# Reading a minibinder's interface with CutA1

The target is CutA1, a divalent ion tolerance protein from Pterygota, the winged insects. The sequence shown may be a single domain of it.

Target sequence: MEYEPGTHSVAYVTAPNDETAKKIARGLVENKLAACVNIIPQITSIYEWKDKIEEDSEVLMMIKTRTSIIEELTKYVRENHPYEVCEVITLPIQSGNPPYLKWLGEAVKEKN

Starting binder, 79 residues: GLEAQVDRKAEELRAAAERGDPDFPRIKEEYRELYRKAIREANGGEPPHRRLLRDPAAAAFVMRSLRAYWEAQDIYRRQ

A model of the two together, with the target as the first chain:
């Protein structure tokens, strides 16, 4: 069975600290909203805020999941995130190792 | 003040989780709205944003409130 490009996605979520990233990641996996979350413990976020360039030390979550569940995943992140407008963006997975892609699909719940 | 109201609502939220209250989803949402209102009032009326966690006092309140939310949610899930 061939993988259809875009069936799975990577979501990136920025968190202010390790505690937040780990709590959200555990919840995502426990609720079968993600197959796996990789946590990058130290990133530098550079952005313009009120006419100044700001620099924050943050944490990045790389989330592997089904594209079909992204709406529910996003809702979960929003409800559990300290920022009111939290960063959640997604990218379709073009291809990958077939047995890994199969496992990924099995680990994530299907949309109703 | 609003901070004290958030603390009392957190106790109500935890109690609802422990008893498996069918209204837990509504009570949980009321807690979220209240704690976000408290953060907004403390932050000059602006929504809680990523810069807020650069202030130690604001960060402490945000994280305390969010931990209470997470804990109640975990308790309820086990019901």
């Amino acid at each position: 069975m061939e993988y259809e490009p875009g069936t799975h996605s990577v979501a990136y979520v920025t968190a202010p600290n390790d505690e937040t990233a780990k709590k959200i990641a555990r919840g995502l996996v426990e609720n079968k909203l993600a197959a796996c979350v990789n946590i990058i413990p130290q990133i530098t976020s550079i952005y313009e805020w009120k006419d100044k360039i700001e620099e924050d030390s943050e944490v990045l979550m790389m989330i592997k999941t089904r594209t079909s569940i992204i709406e529910e995943l996003t809702k979960y992140v929003r409800e559990n995130h300290p920022y009111e407008v939290c960063e959640v963006i997604t990218l379709p997975i073009q291809s990958g190792n077939p047995p890994y892609l199969k496992w990924l699909g099995e680990a994530v719940k299907e949309k109703n | 003040g609003l901070e004290a109201q958030v603390d009392r609502k957190a106790e109500e939220l935890r109690a609802a989780a422990e008893r498996g209250d069918p209204d837990f989803p509504r009570i949980k949402e009321e807690y979220r709205e209240l704690y976000r209102k408290a953060i907004r009032e403390a932050n000059g009326g602006e929504p809680p944003h990523r810069r807020l966690l650069r202030d130690p006092a604001a960060a402490a309140f945000v994280m305390r409130s969010l931990r209470a939310y997470w804990e109640a949610q975990d308790i309820y899930r086990r019901q």

The site spans target helices (including E19, T20, K23, E30, E79 and N80), strands (Y47, W49, E54, D56 and E58) and loops (P16 and H81 to V85). It mixes acidic side chains with aromatic rings and prolines.

All structures and binding effects here are computed, not measured. Every substitution is in the binder, and each variant is compared with the running best, initially the starting design.

## Variant 1: R67E

Binder R67, in helix 4, forms a salt bridge with target E19. Is R67E a good or a bad idea for predicted binding?

Result: A bad idea; predicted binding drops. The glutamate finds no stable partner, and binder W70 loses its packing against target E19. Giving up the charge pair is the likely cost.

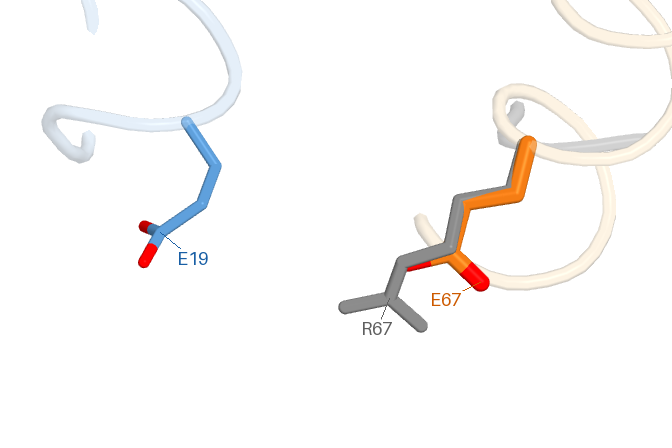
R67E beside target E19, with the old side chain in gray, the new one in orange and the target in blue. Each close-up shows one of several predicted models, with close polar atoms joined by dashes; the text goes by what most predictions agree on, which may be fewer bonds.

## Variant 2: P48W and H49N

In the binder's loop, P48 rests against target E84 and shares a backbone hydrogen bond with it, while H49 touches target W49. Does the modelled binder become less sticky with P48W and H49N?

Result: No, it is predicted to be stickier, and this becomes the running best. W48 lies against target W49 and V85, and N49 hydrogen-bonds to the target backbone at P82 and E84. A broad ring and a small amide plausibly suit this mix of nonpolar surface and exposed backbone, though their contributions cannot be separated.

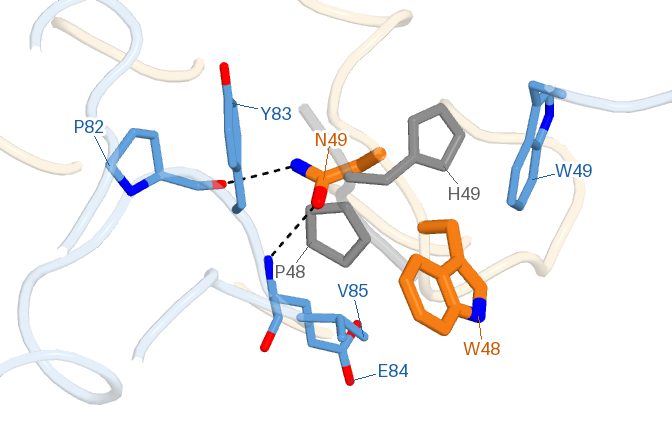
P48W and H49N with target W49 and P82 to V85, the old binder overlaid on the new pose.

## Variant 3: Y35Q and N49A

Binder Y35, in helix 2, only grazes target P82, while N49 bonds to the target backbone at P82 and E84. Is Y35Q with N49A expected to bind tighter or looser?

Result: Looser, by prediction. Q35 makes no lasting contact, and A49 merely brushes target Y83. Alanine's side chain cannot hydrogen-bond, a likely cause, although Y35Q may contribute.

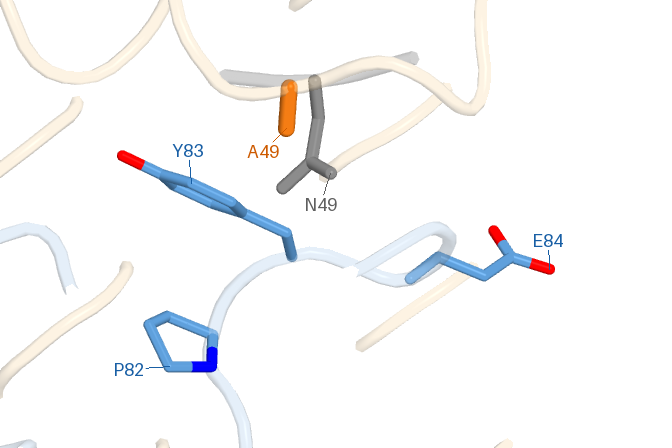
N49A with target P82, Y83 and E84.

## Variant 4: R67E and D74V

In helix 4, binder R67 pairs with target E19, and D74 pairs with target K23 while lying near the like-charged E30. Are R67E and D74V good or bad for modelled binding?

Result: Bad; predicted binding falls sharply. E67 reaches target K23 but sits near negative E19, and V74 has no partner. Binder W70 also slips off target E19 and T20. Losing both original salt bridges may unsettle this helix's fit.

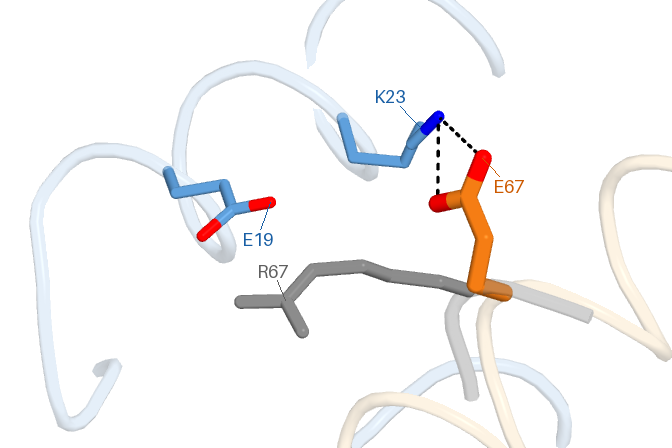
R67E with target E19 and K23.

## Variant 5: R40M and R54A

Binder R40, in helix 2, forms a salt bridge with target E84, and R54, in helix 3, does so with target E54 and D56. Do R40M and R54A make the modelled binder less sticky?

Result: Yes, much less sticky in the prediction. Neither new residue holds a contact. Binder R51 picks up salt bridges to target E54 and D56, but these apparently cannot make up for two arginines lost from an acidic surface.

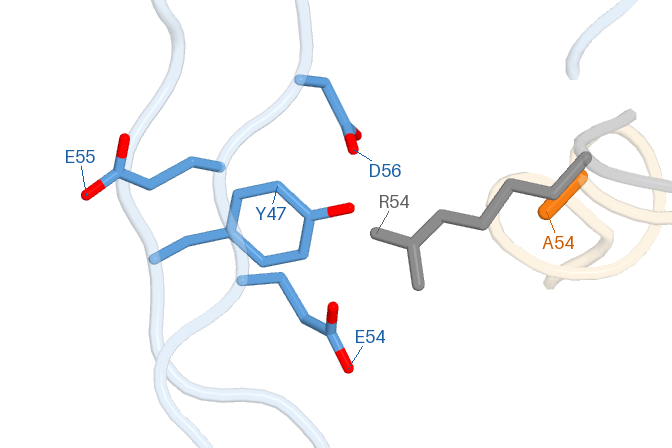
R54A with target Y47, E54, E55 and D56.

## Variant 6: L66F and Y69R

In helix 4, binder L66 sits against target P82, and Y69 skims target E79 and N80. With L66F and Y69R, is the predicted grip tighter or looser?

Result: The predicted grip is far looser. F66 lies against target T20 and K23 instead, and R69 hydrogen-bonds to target N80. Binder V62 leaves target P82, and W70 leaves target E19 and T20. The changed side chains may shift the helix, so new contacts come at the expense of existing ones.

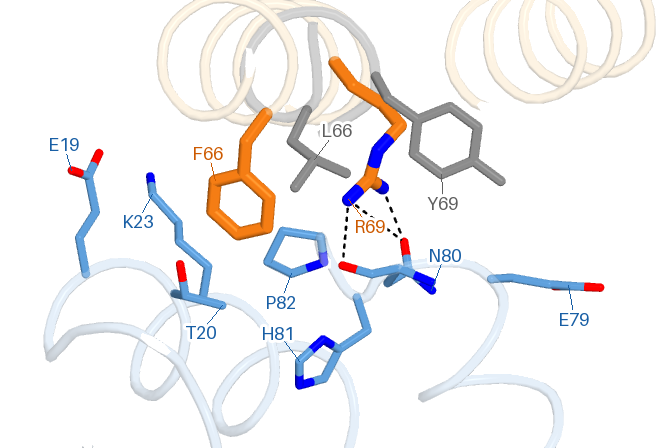
L66F and Y69R with target E19, T20, K23 and E79 to P82.

## Variant 7: L53P and Y69V

Binder L53, in helix 3, nestles against target P16 and Y83, while Y69 lightly touches target E79 and N80. Would L53P with Y69V help or hurt predicted binding?

Result: It hurts; computed affinity declines. Neither replacement keeps a contact, and binder N49 trades its bonds to target P82 and E84 for a backbone bond to V85. Proline may distort the helix as well as remove leucine's packing, but Y69V could share the blame.

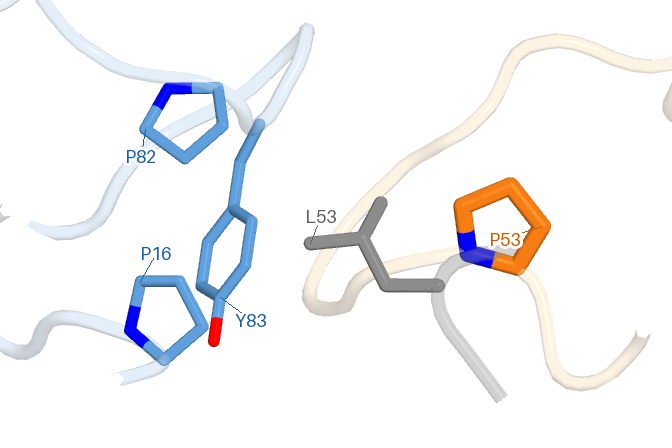
L53P with target P16, P82 and Y83.

## Variant 8: P47F and R51G

Binder P47, in the loop, touches target E84 and V85. Binder R51, in helix 3, hydrogen-bonds to target Y47 and lies along target W49 and E54. Is stickiness expected to fall with P47F and R51G?

Result: Yes, predicted stickiness falls steeply. F47 retains only target E84, and G51 touches nothing consistently, though binder R54 takes up a bond to target Y47. Glycine removes a long packing surface and favors helices poorly, which probably accounts for part of the loss.

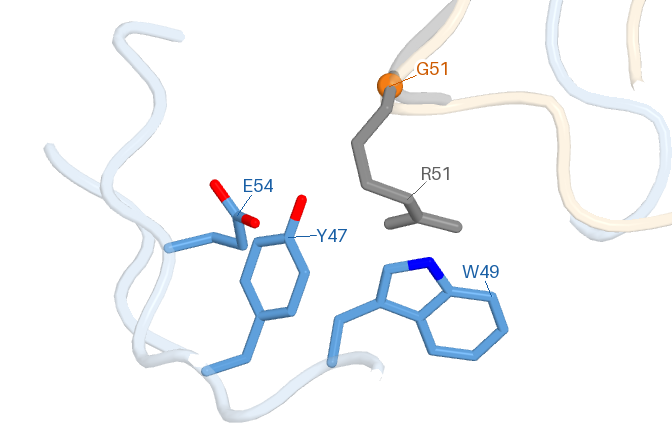
R51G with target Y47, W49 and E54.

## Variant 9: R32S and R67E

Binder R32, in helix 2, leans on target E79, and R67 pairs with target E19. Do R32S and R67E give a tighter or a looser binder in the model?

Result: A looser one is predicted. S32 loses touch with the target, and E67 puts negative charge near target E19. Since R67E alone lowered predicted binding in the starting design, the role of R32S remains uncertain.

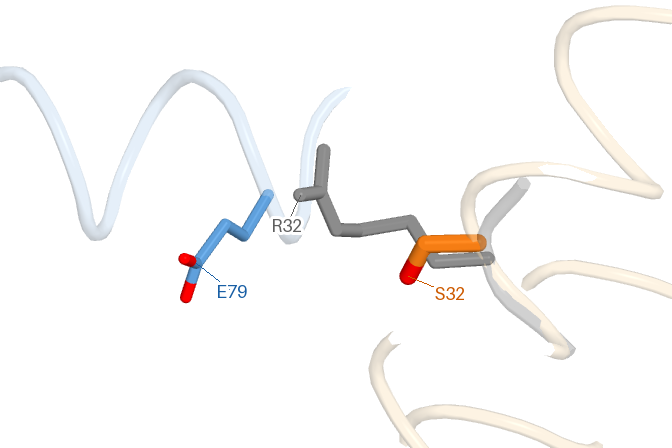
R32S beside target E79.

## Variant 10: W48V and R51K

Binder W48 covers target W49 and V85, while R51 contacts target Y47, W49 and E54. Is W48V with R51K a good or a bad move for predicted affinity?

Result: A bad move; predicted affinity drops. K51 keeps those partners and adds a salt bridge to target E54. V48, however, moves to target Y83, and binder N49 loses its bonds to the target backbone. The contacts point toward the loop as the problem, without clearing lysine.

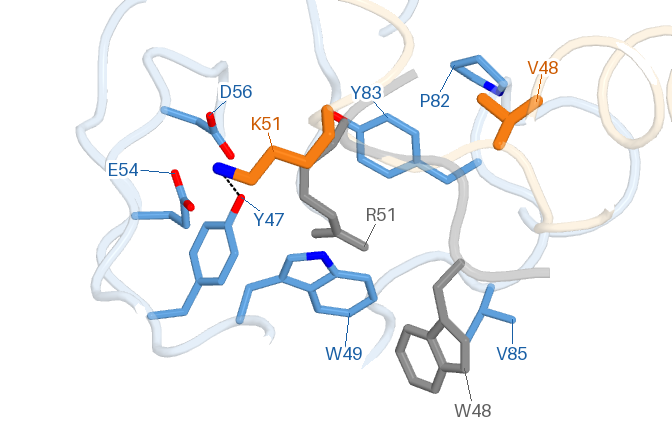
W48V and R51K with target Y47, W49, E54, D56, P82, Y83 and V85.

## Variant 11: R51N

Binder R51 bonds to target Y47 and stretches along target W49 and E54. Does R51N alone leave the modelled binder less sticky?

Result: Yes, it is predicted to be far less sticky. N51 keeps the hydrogen bond but loses the packing. Binder N49 also loses its bonds to the target backbone, and R50 its salt bridge to target D56. The hydrogen bond seems insufficient without arginine's length or charge.

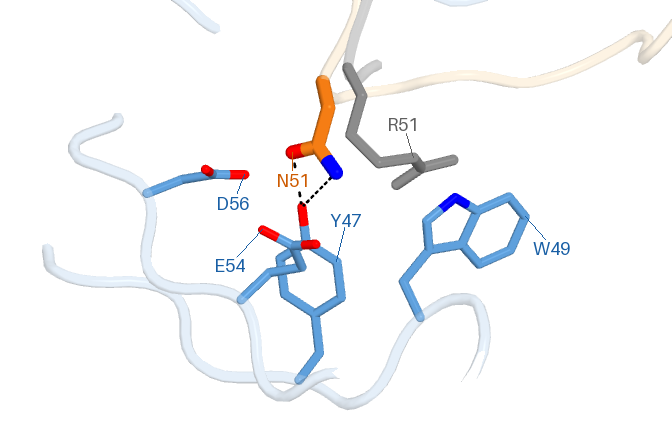
R51N with target Y47, W49, E54 and D56.

## Variant 12: R67L

Binder R67 offers a positive charge to target E19. Should R67L be expected to tighten or loosen binding?

Result: Predicted binding is much looser. Leucine only grazes target E19, while binder W70 loses that residue and L53 loses target P16. Neutral and negative replacements both fare poorly, suggesting that the salt bridge matters. The contacts do not clearly explain why leucine costs more than glutamate did.

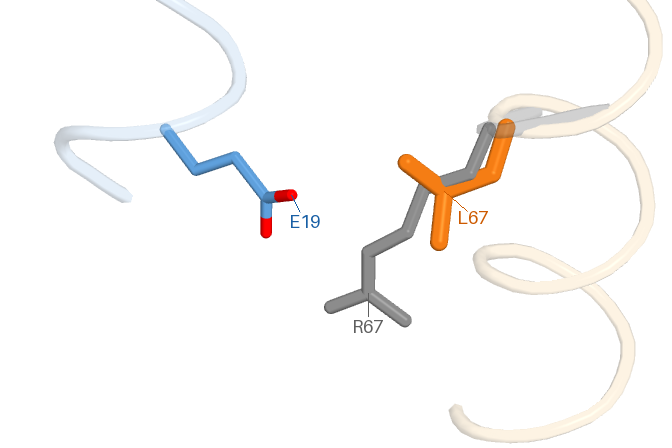
R67L beside target E19.

## Variant 13: R77L

Near the end of helix 4, binder R77 hydrogen-bonds to target N31 and the backbone of target E30. Is R77L a good or a bad idea for modelled binding?

Result: A bad idea; predicted binding weakens. L77 makes no persistent contact, and the rest of the interface holds. This polar edge probably needs a long hydrogen-bond donor.

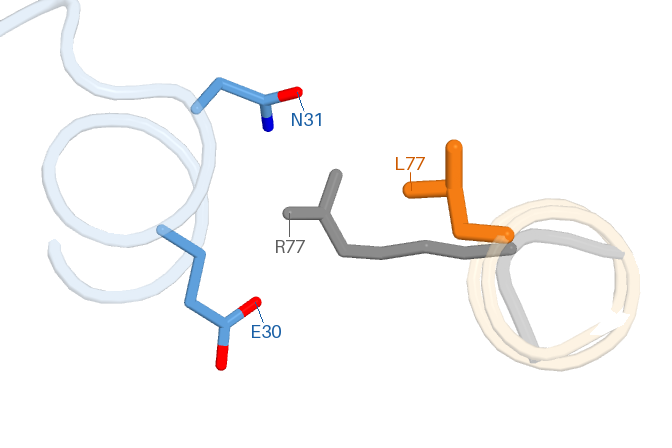
R77L with target E30 and N31.

## Variant 14: R54E and Y69D

Binder R54 pairs with target E54 and D56, and Y69 brushes target E79 and N80. Do R54E and Y69D reduce predicted stickiness?

Result: Yes, the predicted loss is large. The new glutamate sits near negative target D56, and D69 finds no partner. Binder W70 also loses target T20 and its bond to the target's N80 backbone. Adding acids to an acidic site is a plausible cause, though neither substitution is tested alone.

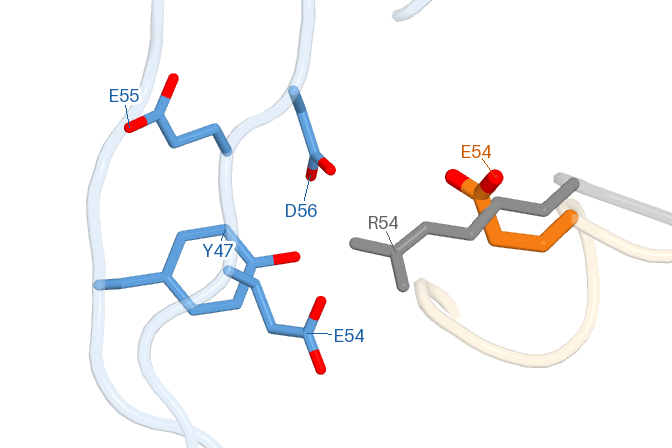
R54E with target Y47, E54, E55 and D56.

## Variant 15: W70R

Binder W70, in helix 4, lies across target E19, T20 and K23 and hydrogen-bonds to the backbone of target N80. Is W70R a tighter or a looser binder by prediction?

Result: Far looser in the model. R70 only skims target Y76 and N80. Binder R67 loses its salt bridge to target E19, and Q73 its bond to target N80. A flexible positive side chain apparently cannot replace the broad ring, even with acids nearby.

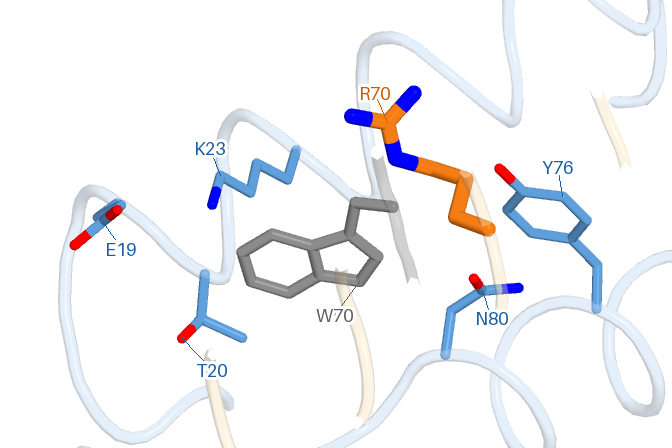
W70R with target E19, T20, K23, Y76 and N80.

## Variant 16: I39V

Binder I39, in helix 2, has no regular contact with the target. Is shortening it with I39V good or bad for predicted binding?

Result: Good; predicted affinity rises, and this becomes the running best. V39 makes no regular contact either, so the contacts do not explain the gain. A change in the binder's internal packing is one possibility.

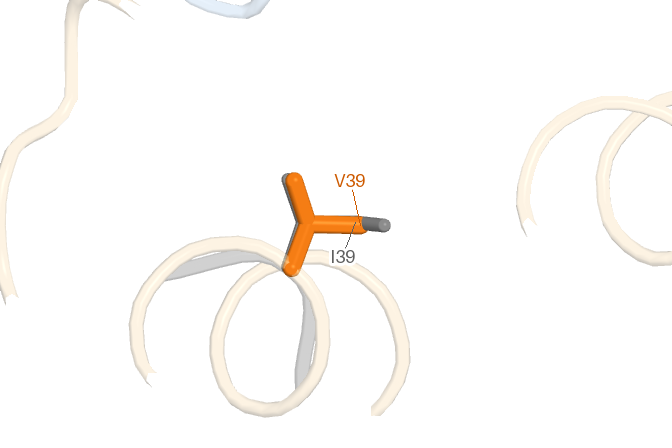
I39V, with no target residue close enough to be drawn.

## Variant 17: W70H

Binder W70 spans target E19, T20, K23 and N80, bonding to the backbone of the last. Does the modelled binder become less sticky with W70H?

Result: Yes, predicted binding is much weaker. H70 still touches target K23 and N80 but loses E19, T20 and the backbone bond. Together with W70R, this suggests that tryptophan's size and hydrogen-bond geometry are hard to replace.

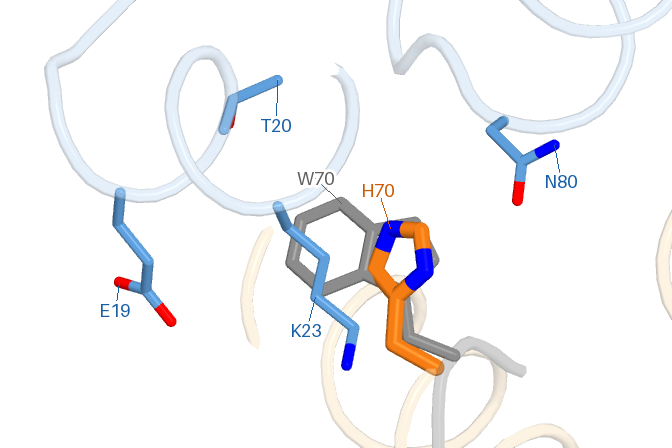
W70H with target E19, T20, K23 and N80.

## The best design

The best design carries I39V, P48W and H49N, and is predicted to bind far better than the start, with a confidently modelled interface.

Final binder: GLEAQVDRKAEELRAAAERGDPDFPRIKEEYRELYRKAVREANGGEPWNRRLLRDPAAAAFVMRSLRAYWEAQDIYRRQ

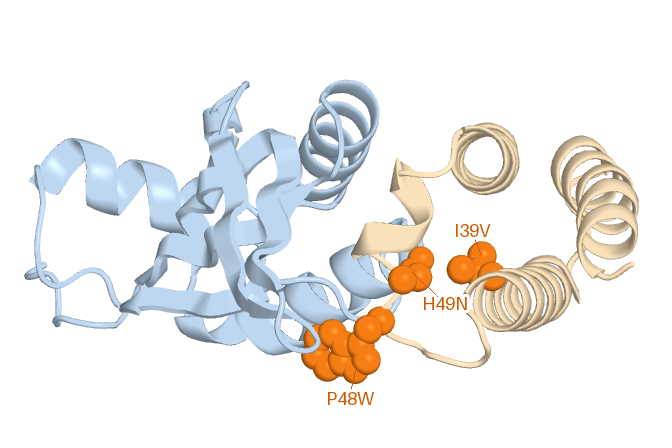
The whole complex, with the target in pale blue, the binder in pale orange and side chains that differ from the start as orange spheres.

## What this target wants from a binder

Substitutions tested alone give the clearest guidance. The predictions favor binder W70 across target E19, T20, K23 and N80, R51 along target Y47, W49 and E54, R67 paired with target E19, and R77 reaching target E30. They also favor V39 over isoleucine, for unclear reasons.

Paired substitutions support a large aromatic at binder position 48, against target W49 and V85, together with an asparagine at 49 that bonds to the target backbone. Less directly, they favor leucines at binder 53 and 66 around target P16, P82 and Y83, arginines at binder 40 and 54 facing target E84, E54 and D56, and binder D74 opposite target K23. Binder R50 pairs with target D56, E58 and E87, but is never varied.

The predictions argue against acids facing target E19 or D56, short side chains at binder 51, and swapping W70 for a smaller ring or a flexible chain. They also caution against judging a substitution by the contacts it adds, since existing ones nearby often give way.